The target is a putative adenylate kinase from Methanosarcina mazei: MLIGLTGTPGTGKTSVSKLLEKRRGWKVVYLNDLIKEEHLYSEVDEERDSVIADMELIRERLSGILEEEKGQHAEKAKVNGEEKENITIIESHLAHYITDIVIVLRAYPPELKKRLEKRGYSEEKINENAEAESIDLILAEAFEWCKKVFEVNTTGRTAEETLGDVEKIIDYILAGKENELQEYIPGSLDWIDSVP

Starting antibody Fv, with heavy (H:) and light (L:) chains each numbered sequentially: VH: EVQLVQSGAEVKKPGASVKVSCKASGYTFTDYSIHWVRQAPGQGLEWIGWINAGNGNTKYSQKFKGRATLTADTSTSTAYLELSSLRSEDTAVYYCARGSYYPRLDYWGQGTLVTVSS VL: DIVMTQSPDSLAVSLGERATINCKSSQSVLYSSHNKNYLAWYQQKPGQPPKLLIYWASTRESGVPDRFSGSGSGTDFTLTISSLQAEDVAVYYCQQYYSTPTFGQGTKVEIK

Predicted structure:
């Protein structure tokens, strides 16, 4: 089962994903790192210190990774005498382009700016991402591309608190009870007035 | 087939309110949003707001905040636009349109003419 | 709000000839991190509601003929009708959905 963890840069995707690996042992693919390390991009935007991802290369590479995971999981399940769902998390602000089920992390744009400043983002990138978050841009894309969308507000919360929400969502999905997740229904946040 | 069928034309006096209905069929109403767009005679298109039919969340254009109210009734698969404190410049055809969270509007209702005159 | 400005306001084109409509936004509608332009084009025939033609600046909606194409990025966008047909007589609107949605003022296309 492939689940996306997406959100505007600075919403805590990486921190939560590392905690998921540690606590649950689920496979996490850090897509931005994979894109850069394996050159899954068509061009480099030197002005913004970024790359233009190539989604066909990414889909092809992920297909290979998933085939490897299926083989390893099936051998484990045979040894244990049971069949369990294999979970792979795709961590990226691009994850919703390639997953059917996505969890969108959100952060109050002024708080997001502070987080991105600590990471050394350029002023231009900080402003672009804060604006994107204020207009729900990643969430809107997730609705376009994904069959199931869940929203988690990370504002004023620790990575461990956010982890609890993400684990609950995934556990409900695994139980076939995702339709009971009322508190994670997307579209409840309105931050348009949070930036000039 | 997806259909959005709107209520009939309305004639109102300045200061009154109007409520336009939009009945959806041919898809799961709660999986989509309904957007409202108006068009004054001989003029262009103006977005009013949207409602998420699944959870009732709304967003409004700044111009219409305080005057427009969007609601949805999931039992009848019907969305509503109520516009208060009507003025003559509110005379327009009012459209409902289906979209997701953002207004890429793939199916439109037939429009409802609202005329505001004294 | 992002102001969308179309040019020309009206256009007369002979059957089978190329029609070109320009749209300019008052600020960029490109989210560069995803390389997406949040721009759509609509066709409105007399007495009918608008119909979606193009989204993400260049992606044709299902069922839209190949003669319709969109191009551009950032603030400058173009709708092209490569070989005008009689049924293409309409008013065409660009629309941004990067933020609070706004439409251009429209471009009326007529047969010359």
């Amino acid at each position: 089962m492939l689940i996306g963890l997406t959100g505007t840069p600075g919403t805590g995707k990486t921190s939560v994903s590392k905690l998921l690996e540690k606590r649950r042992g689920w496979k996490v693919v850090y897509l931005n790192d994979l894109i850069k390390e394996e050159h899954l991009y068509s061009e480099v935007d030197e002005e913004r210190d970024s790359v233009i991802a190539d989604m066909e290369l990414i889909r092809e590479r992920l297909s290979g990774i998933l085939e490897e995971e299926k083989g390893q999981h099936a051998e484990k399940a045979k040894v244990n005498g049971e069949e369990k769902e294999n979970i792979t998390i795709i961590e990226s602000h691009l994850a919703h382009y390639i997953t059917d089920i996505v969890i969108v992390l959100r952060a109050y744009p002024p708080e997001l700016k502070k987080r991105l400043e600590k990471r050394g983002y350029s002023e231009e990138k900080i402003n672009e991402n804060a604006e994107a978050e204020s207009i729900d841009l990643i969430l809107a894309e997730a609705f376009e591309w994904c069959k199931k969308v869940f929203e988690v507000n990370t504002t004023g919360r620790t990575a461990e608190e956010t982890l609890g929400d993400v684990e609950k969502i995934i556990d409900y999905i695994l139980a076939g009870k995702e339709n009971e997740l009322q508190e994670y229904i997307p579209g409840s946040l309105d931050w348009i007035d949070s930036v000039p | 087939e997806v259909q959005l069928v709107q209520s009939g034309a309305e004639v109102k006096k300045p200061g009154a309110s109007v409520k336009v209905s939009c009945k959806a069929s041919g898809y799961t109403f709660t999986d989509y949003s309904i957007h409202w767009v108006r068009q004054a005679p001989g003029q262009g298109l103006e977005w009013i707001g949207w409602i998420n039919a699944g959870n009732g969340n709304t967003k409004y254009s700044q111009k219409f905040k305080g005057r427009a109210t969007l609601t949805a009734d999931t039992s009848t698969s019907t969305a509503y636009l109520e516009l208060s404190s009507l003025r003559s410049e509110d005379t327009a055809v009012y459209y409902c349109a289906r979209g997701s969270y953002y207004p890429r509007l793939d199916y439109w209702g037939q429009g409802t003419l609202v005329t505001v005159s004294s | 709000d992002i102001v969308m400005t179309q040019s020309p306001d009206s256009l007369a084109v002979s059957l089978g000839e190329r029609a070109t409509i320009n749209c300019k936004s008052s600020q960029s509608v490109l989210y560069s991190s995803h390389n997406k332009n949040y721009l759509a084009w609509y066709q409105q025939k007399p007495g009918q509601p608008p119909k979606l033609l193009i989204y993400w600046a260049s992606t044709r909606e299902s069922g839209v003929p190949d003669r319709f194409s969109g191009s551009g990025s950032g603030t400058d966008f173009t709708l092209t009708i490569s070989s005008l047909q009689a049924e293409d007589v309409a008013v065409y609107y660009c629309q941004q959905y990067y933020s609070t949605p706004t439409f251009g003022q429209g471009t009326k296309v007529e047969i010359k």

All structures and outcomes here reflect how a structure prediction model sees the interface, and none comes from an experiment.

Step 1, H:S100V/L:Y38I/L:Y98K, fares as poorly in silico as the starting design. Neither can be placed reliably on the target, so no contacts explain the result. The start remains the parent sequence, on which the next edit is made.

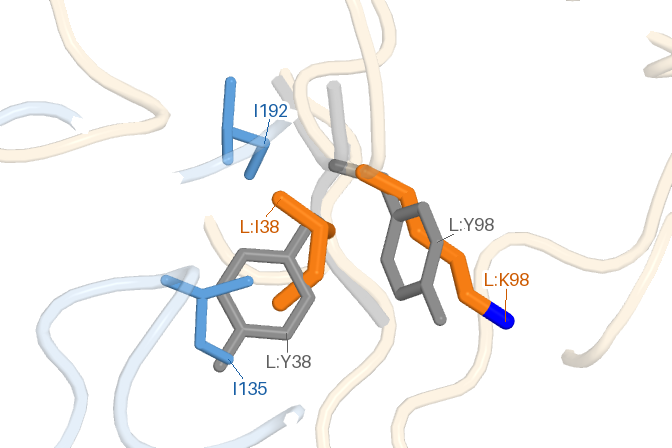
L:Y98K and L:Y38I near target I135 and I192, with the old binder overlaid on the new pose (old side chains gray, new ones orange, target residues blue). Each close-up shows one of several predicted models, with close polar atoms joined by dashes; the text follows the consensus of the predictions, so the two can differ.

Step 2, L:Y98Q, leaves the prediction equally poor. With an amide in place of this CDR-L3 ring, the binder still has no dependable pose, and the edit is dropped.

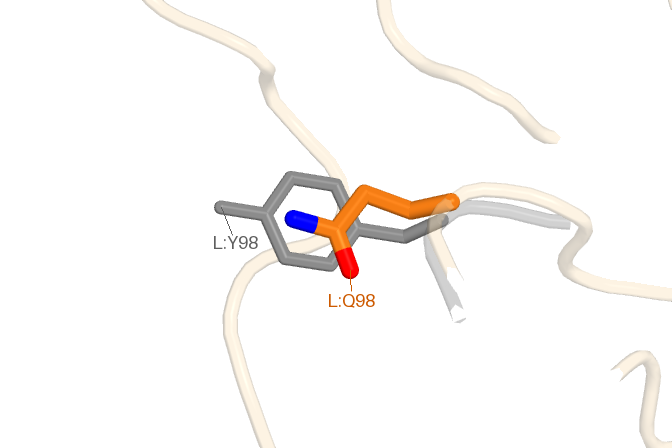
L:Y98Q, with the old binder overlaid on the new pose and no target residue near enough to draw.

Step 3, H:P103R/H:R104P/L:S33D, outperforms the parent sequence in silico by a wide margin. A defined interface appears, in which L:D33 of CDR-L1 forms a salt bridge with target K125, a hydrogen bond to target N129 and a backbone hydrogen bond to target H93. Neither H:R103 nor H:P104 contacts the target consistently, but moving a proline may reshape CDR-H3 and help indirectly. The step does not separate these contributions, and all three edits are carried forward.

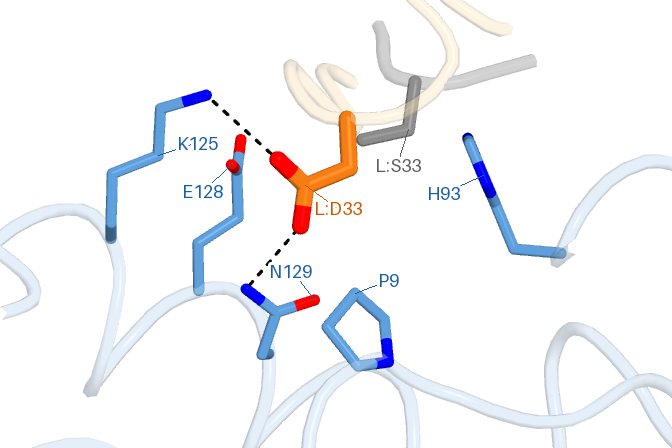
L:S33D with target P9, H93, K125, E128 and N129.

Step 4, H:T30S/L:Y98T, has an essentially neutral predicted effect. H:S30 turns a glancing contact with target K147 into a backbone hydrogen bond, and L:T98 rests against target I135 and L137, as the tyrosine does. New packing on target W145, R59 and E128 may be offset by L:Y31 losing its hold on target E128 and N129. The parent sequence stays.

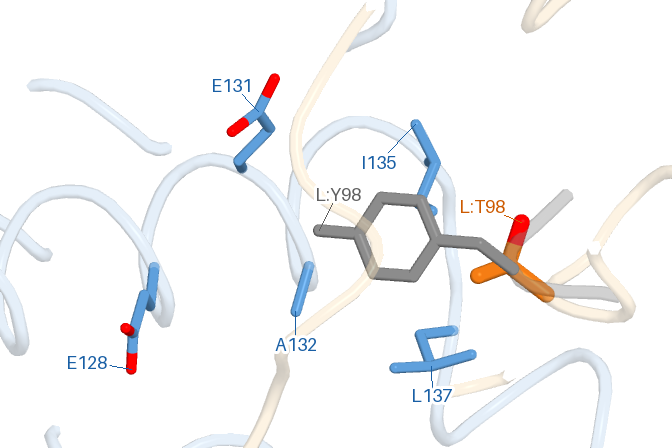
L:Y98T with target E128, E131, A132, I135 and L137.

Step 5, H:D31S/H:S33Y/H:N57R, is predicted to weaken binding greatly. In the parent sequence, H:D31 pairs with target K147, H:S33 hydrogen-bonds to target E144, and H:N57 bonds to the backbone of target F143. The variant has no reliable pose. Removing a charge while enlarging two small polar residues plausibly spoils a close fit, although no single edit can be blamed. None is kept.

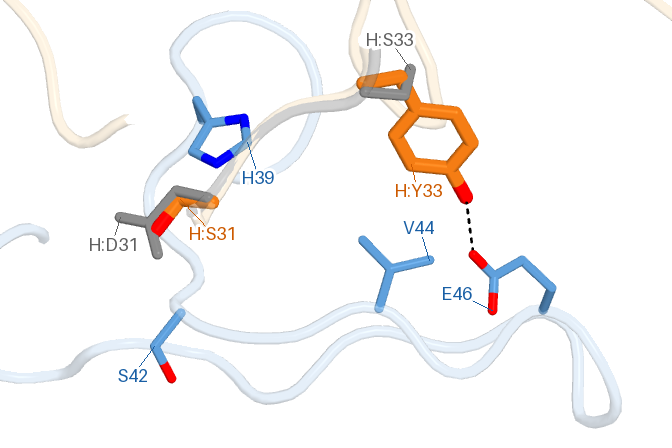
H:D31S and H:S33Y near target H39, S42, V44 and E46, with the old binder overlaid on the new pose.

For step 6, H:N55V/L:S32D, the predicted effect is strongly negative. H:N55 hydrogen-bonds to the backbone of target C146 and K147, which a valine side chain cannot do. L:S32 hydrogen-bonds to target E128, which would tend to repel an aspartate. Either change could explain why the pose becomes uncertain, and both are discarded.

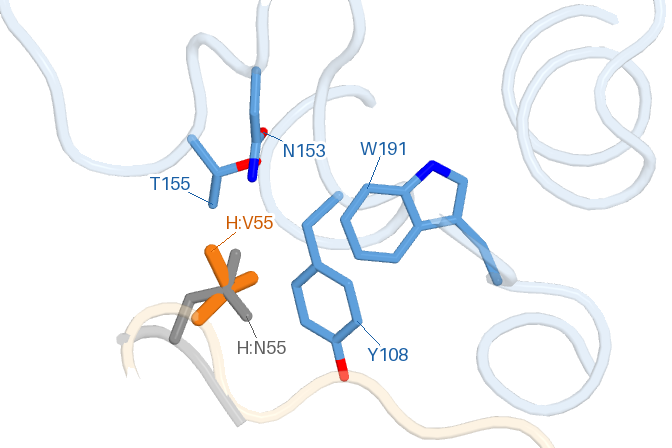
H:N55V near target Y108, N153, T155 and W191, with the old binder overlaid on the new pose.

Step 7, H:G99H/L:D33S, is predicted to be harmless but offers no clear gain. Where H:G99 only grazes target E144, the histidine lies against target W145, and H:Y102 also gains contact with target R59. L:S33 keeps the hydrogen bonds to target H93 and N129 and meets target P9, but gives up the salt bridge to target K125. The pose survives without that bridge, suggesting that the CDR-H3 edits matter in step 3. The parent sequence is unchanged.

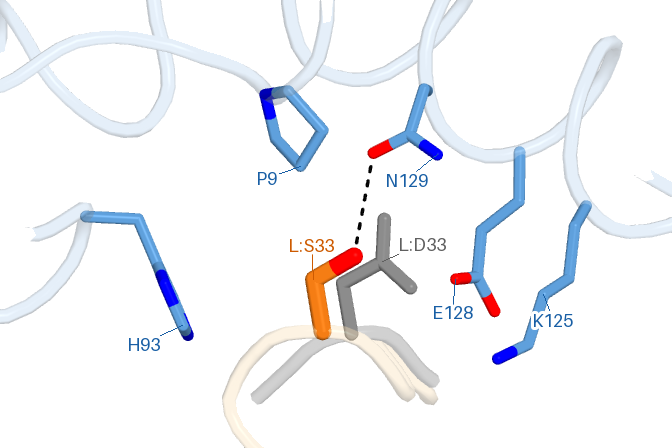
L:D33S with target P9, H93, K125, E128 and N129.

Step 8, L:D33S/L:P101R, is predicted to strengthen binding. L:S33 again keeps its hydrogen bonds without the salt bridge. In CDR-L3, a proline with no lasting target contact becomes an arginine that pairs with target E144, while L:N35 gains packing on target D45. The new charge pair is the likeliest source of the gain, though L:P101R is not tested alone. Both edits enter the parent sequence, restoring the original serine at L:33.

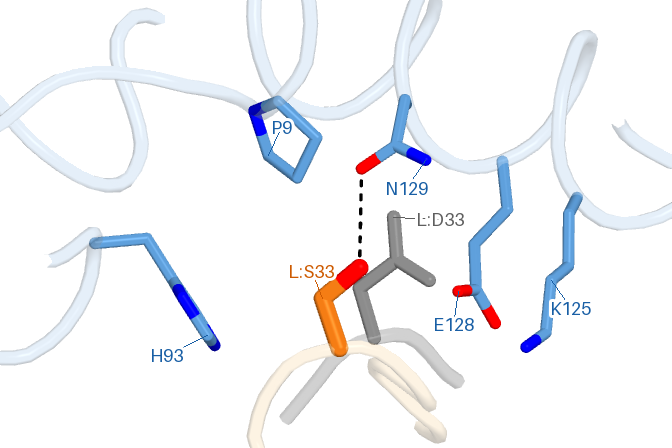
L:D33S beside target P9, H93, K125, E128 and N129.

Step 9, H:S33F/H:G99S/L:S33Y, underperforms severely in silico. H:G99 makes only marginal contact with target W145, but both serines form hydrogen bonds, H:S33 to target E144 and L:S33 to target H93 and N129. The variant cannot be placed with confidence, perhaps because aromatic rings crowd one or both serine sites. The edits are set aside.

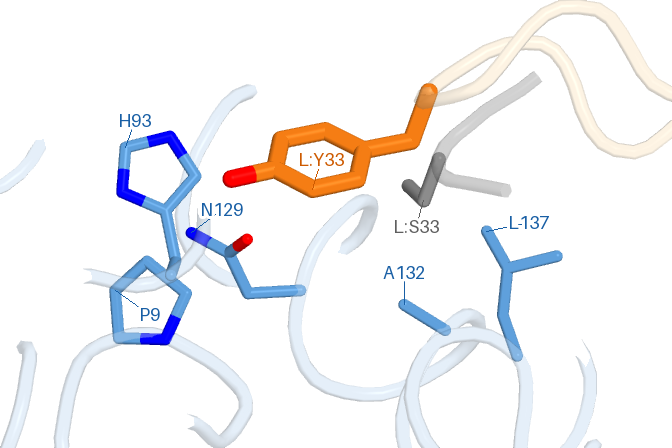
L:S33Y near target P9, H93, N129, A132 and L137, with the old binder overlaid on the new pose.

The predicted effect of step 10, H:G99H/H:S100G/H:Y101R/H:R103T, is positive. H:Y101 lies against target M55, Y97 and W145. The arginine retains the packing on both aromatic residues and adds a salt bridge with target D100 and hydrogen bonds to the backbone of target H96, T99 and W145. Its charged tip seems well suited to the carbonyls typically left exposed near helix ends.

H:H99 adds packing and a backbone hydrogen bond to target W145, which H:G100 only brushes, and H:T103 makes no stable contact. Elsewhere, H:S33 gains a hydrogen bond to target W145 and L:H34 loses one to target Y97. The contacts point to H:R101 and H:H99, but the credit belongs to the four edits together, and all are carried forward.

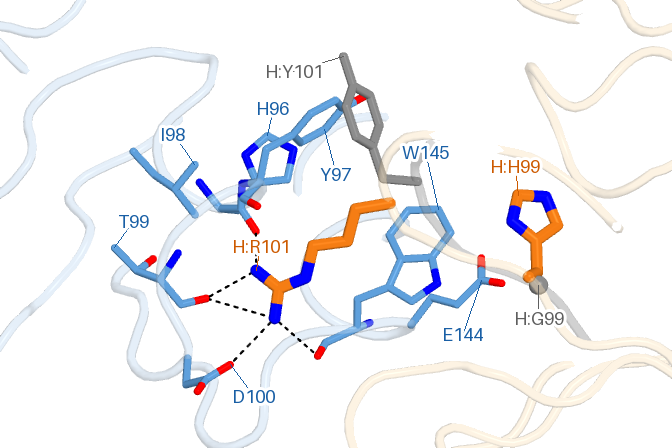
H:Y101R and H:G99H with target H96, Y97, T99, D100, E144 and W145.

Step 11, H:H99R, performs about as well as the parent sequence in silico. The arginine forms a salt bridge with target E144 and still lies against target W145, but loses the backbone hydrogen bond there. H:R101 also loses contact with target H96 and Y97 and comes close to the like-charged target R59. Gains and losses appear to cancel, and the histidine stays.

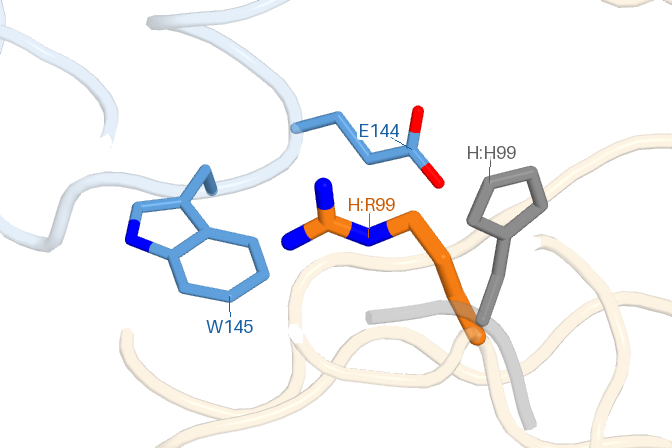
H:H99R with target E144 and W145.

Step 12, H:S33M/H:W50R/L:N35R, is predicted to be very harmful. In the parent sequence, H:S33 hydrogen-bonds to target E144 and W145, H:W50 covers target F143 and E144, and L:N35 bonds to target S50 and the backbone of target V51. No dependable pose remains after the edits. Long, flexible side chains probably reproduce neither the short polar contacts nor the flat tryptophan surface, but their separate effects are unknown. The parent sequence is retained.

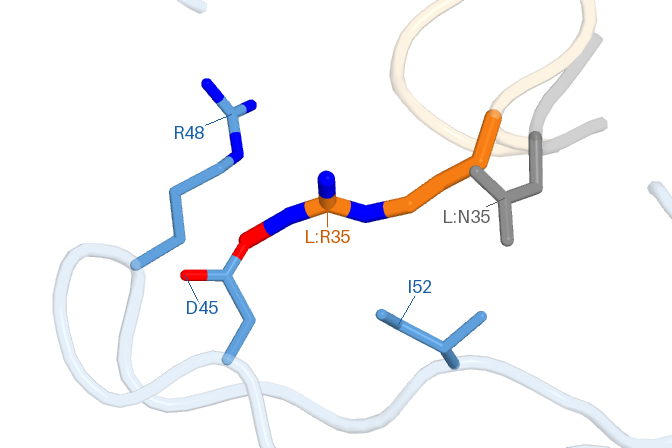
L:N35R near target D45, R48 and I52, with the old binder overlaid on the new pose.

Step 13, H:G100M, underperforms in silico. Like the glycine, the methionine scarcely reaches target W145, but H:S33 and H:H99 both lose their hydrogen bonds to that residue. L:N35 also loses packing on target I52, although L:H34 regains its bond to target Y97. The cost seems indirect, with the larger residue perhaps shifting CDR-H3, and the glycine is kept.

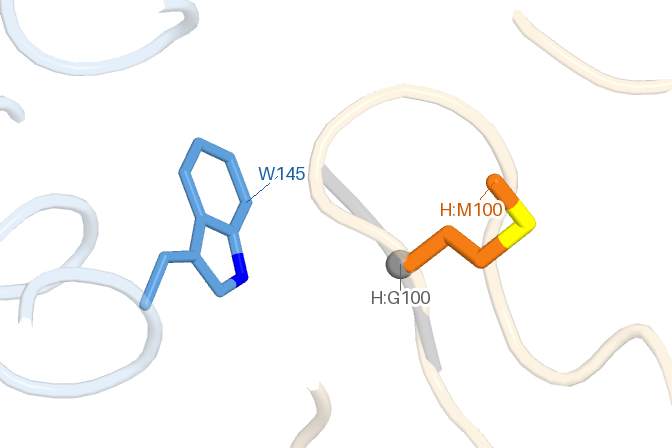
H:G100M with target W145.

Step 14, H:N57Y/L:S99K/L:T100L, leaves predicted binding about the same. H:Y57 still packs against target F143 but no longer bonds to its backbone. H:N55 takes over that bond at the expense of one to target K147, which may explain the tolerance. L:K99 makes fuller contact with target I135 than the serine does, and L:L100, like the threonine, has no regular partner on the target. The edits are not adopted.

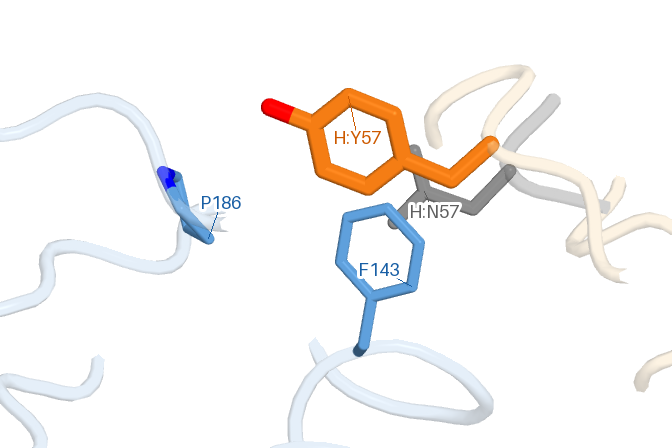
H:N57Y with target F143 and P186.

The best design is that of step 10, which far outperforms the start in silico and has a confidently predicted interface. Its net edits are H:G99H/H:S100G/H:Y101R/H:P103T/H:R104P/L:P101R.

Its sequence is: VH: EVQLVQSGAEVKKPGASVKVSCKASGYTFTDYSIHWVRQAPGQGLEWIGWINAGNGNTKYSQKFKGRATLTADTSTSTAYLELSSLRSEDTAVYYCARHGRYTPLDYWGQGTLVTVSS VL: DIVMTQSPDSLAVSLGERATINCKSSQSVLYSSHNKNYLAWYQQKPGQPPKLLIYWASTRESGVPDRFSGSGSGTDFTLTISSLQAEDVAVYYCQQYYSTRTFGQGTKVEIK

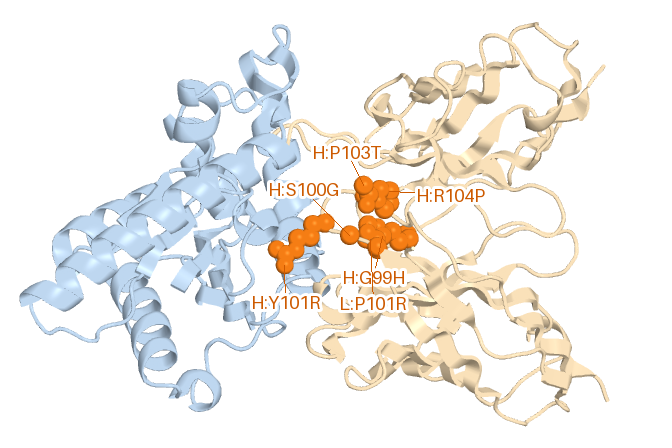
The whole final complex, with the target pale blue, the binder pale orange and side chains that differ from the start as orange spheres.

The predictions favor a binder that surrounds target F143 to K147 with polar partners and aromatic surfaces. Target E144 takes hydrogen bonds from H:S33 and H:H35 and a salt bridge from L:R101, while target K147 pairs with the acidic H:D31. H:N52, H:N55 and H:N57 bond to the target backbone, and H:W50 and H:H99 supply rings for packing. Nearby, the favored CDR-H3 has an arginine at H:101 reaching target D100, a tyrosine at H:102 against target M55, R59 and Y97, a glycine at H:100 and a proline at H:104.

On the light chain, the predictions favor neutral polar residues from L:S32 to L:N35, facing target E128, N129, H93 and S50. L:Y31, L:Y38 and L:Y98 cover the hydrophobic patch around target L137, and threonine appears tolerable at L:98. A salt bridge to target K125 seems dispensable, and a second arginine at target E144 brings no net gain. The predictions disfavor methionine at H:100. On the evidence of combined edits only, they also disfavor bulky residues at H:33 or L:33, an acid at L:32, arginine at H:50, H:57 or L:35, and the loss of H:D31 or H:N55.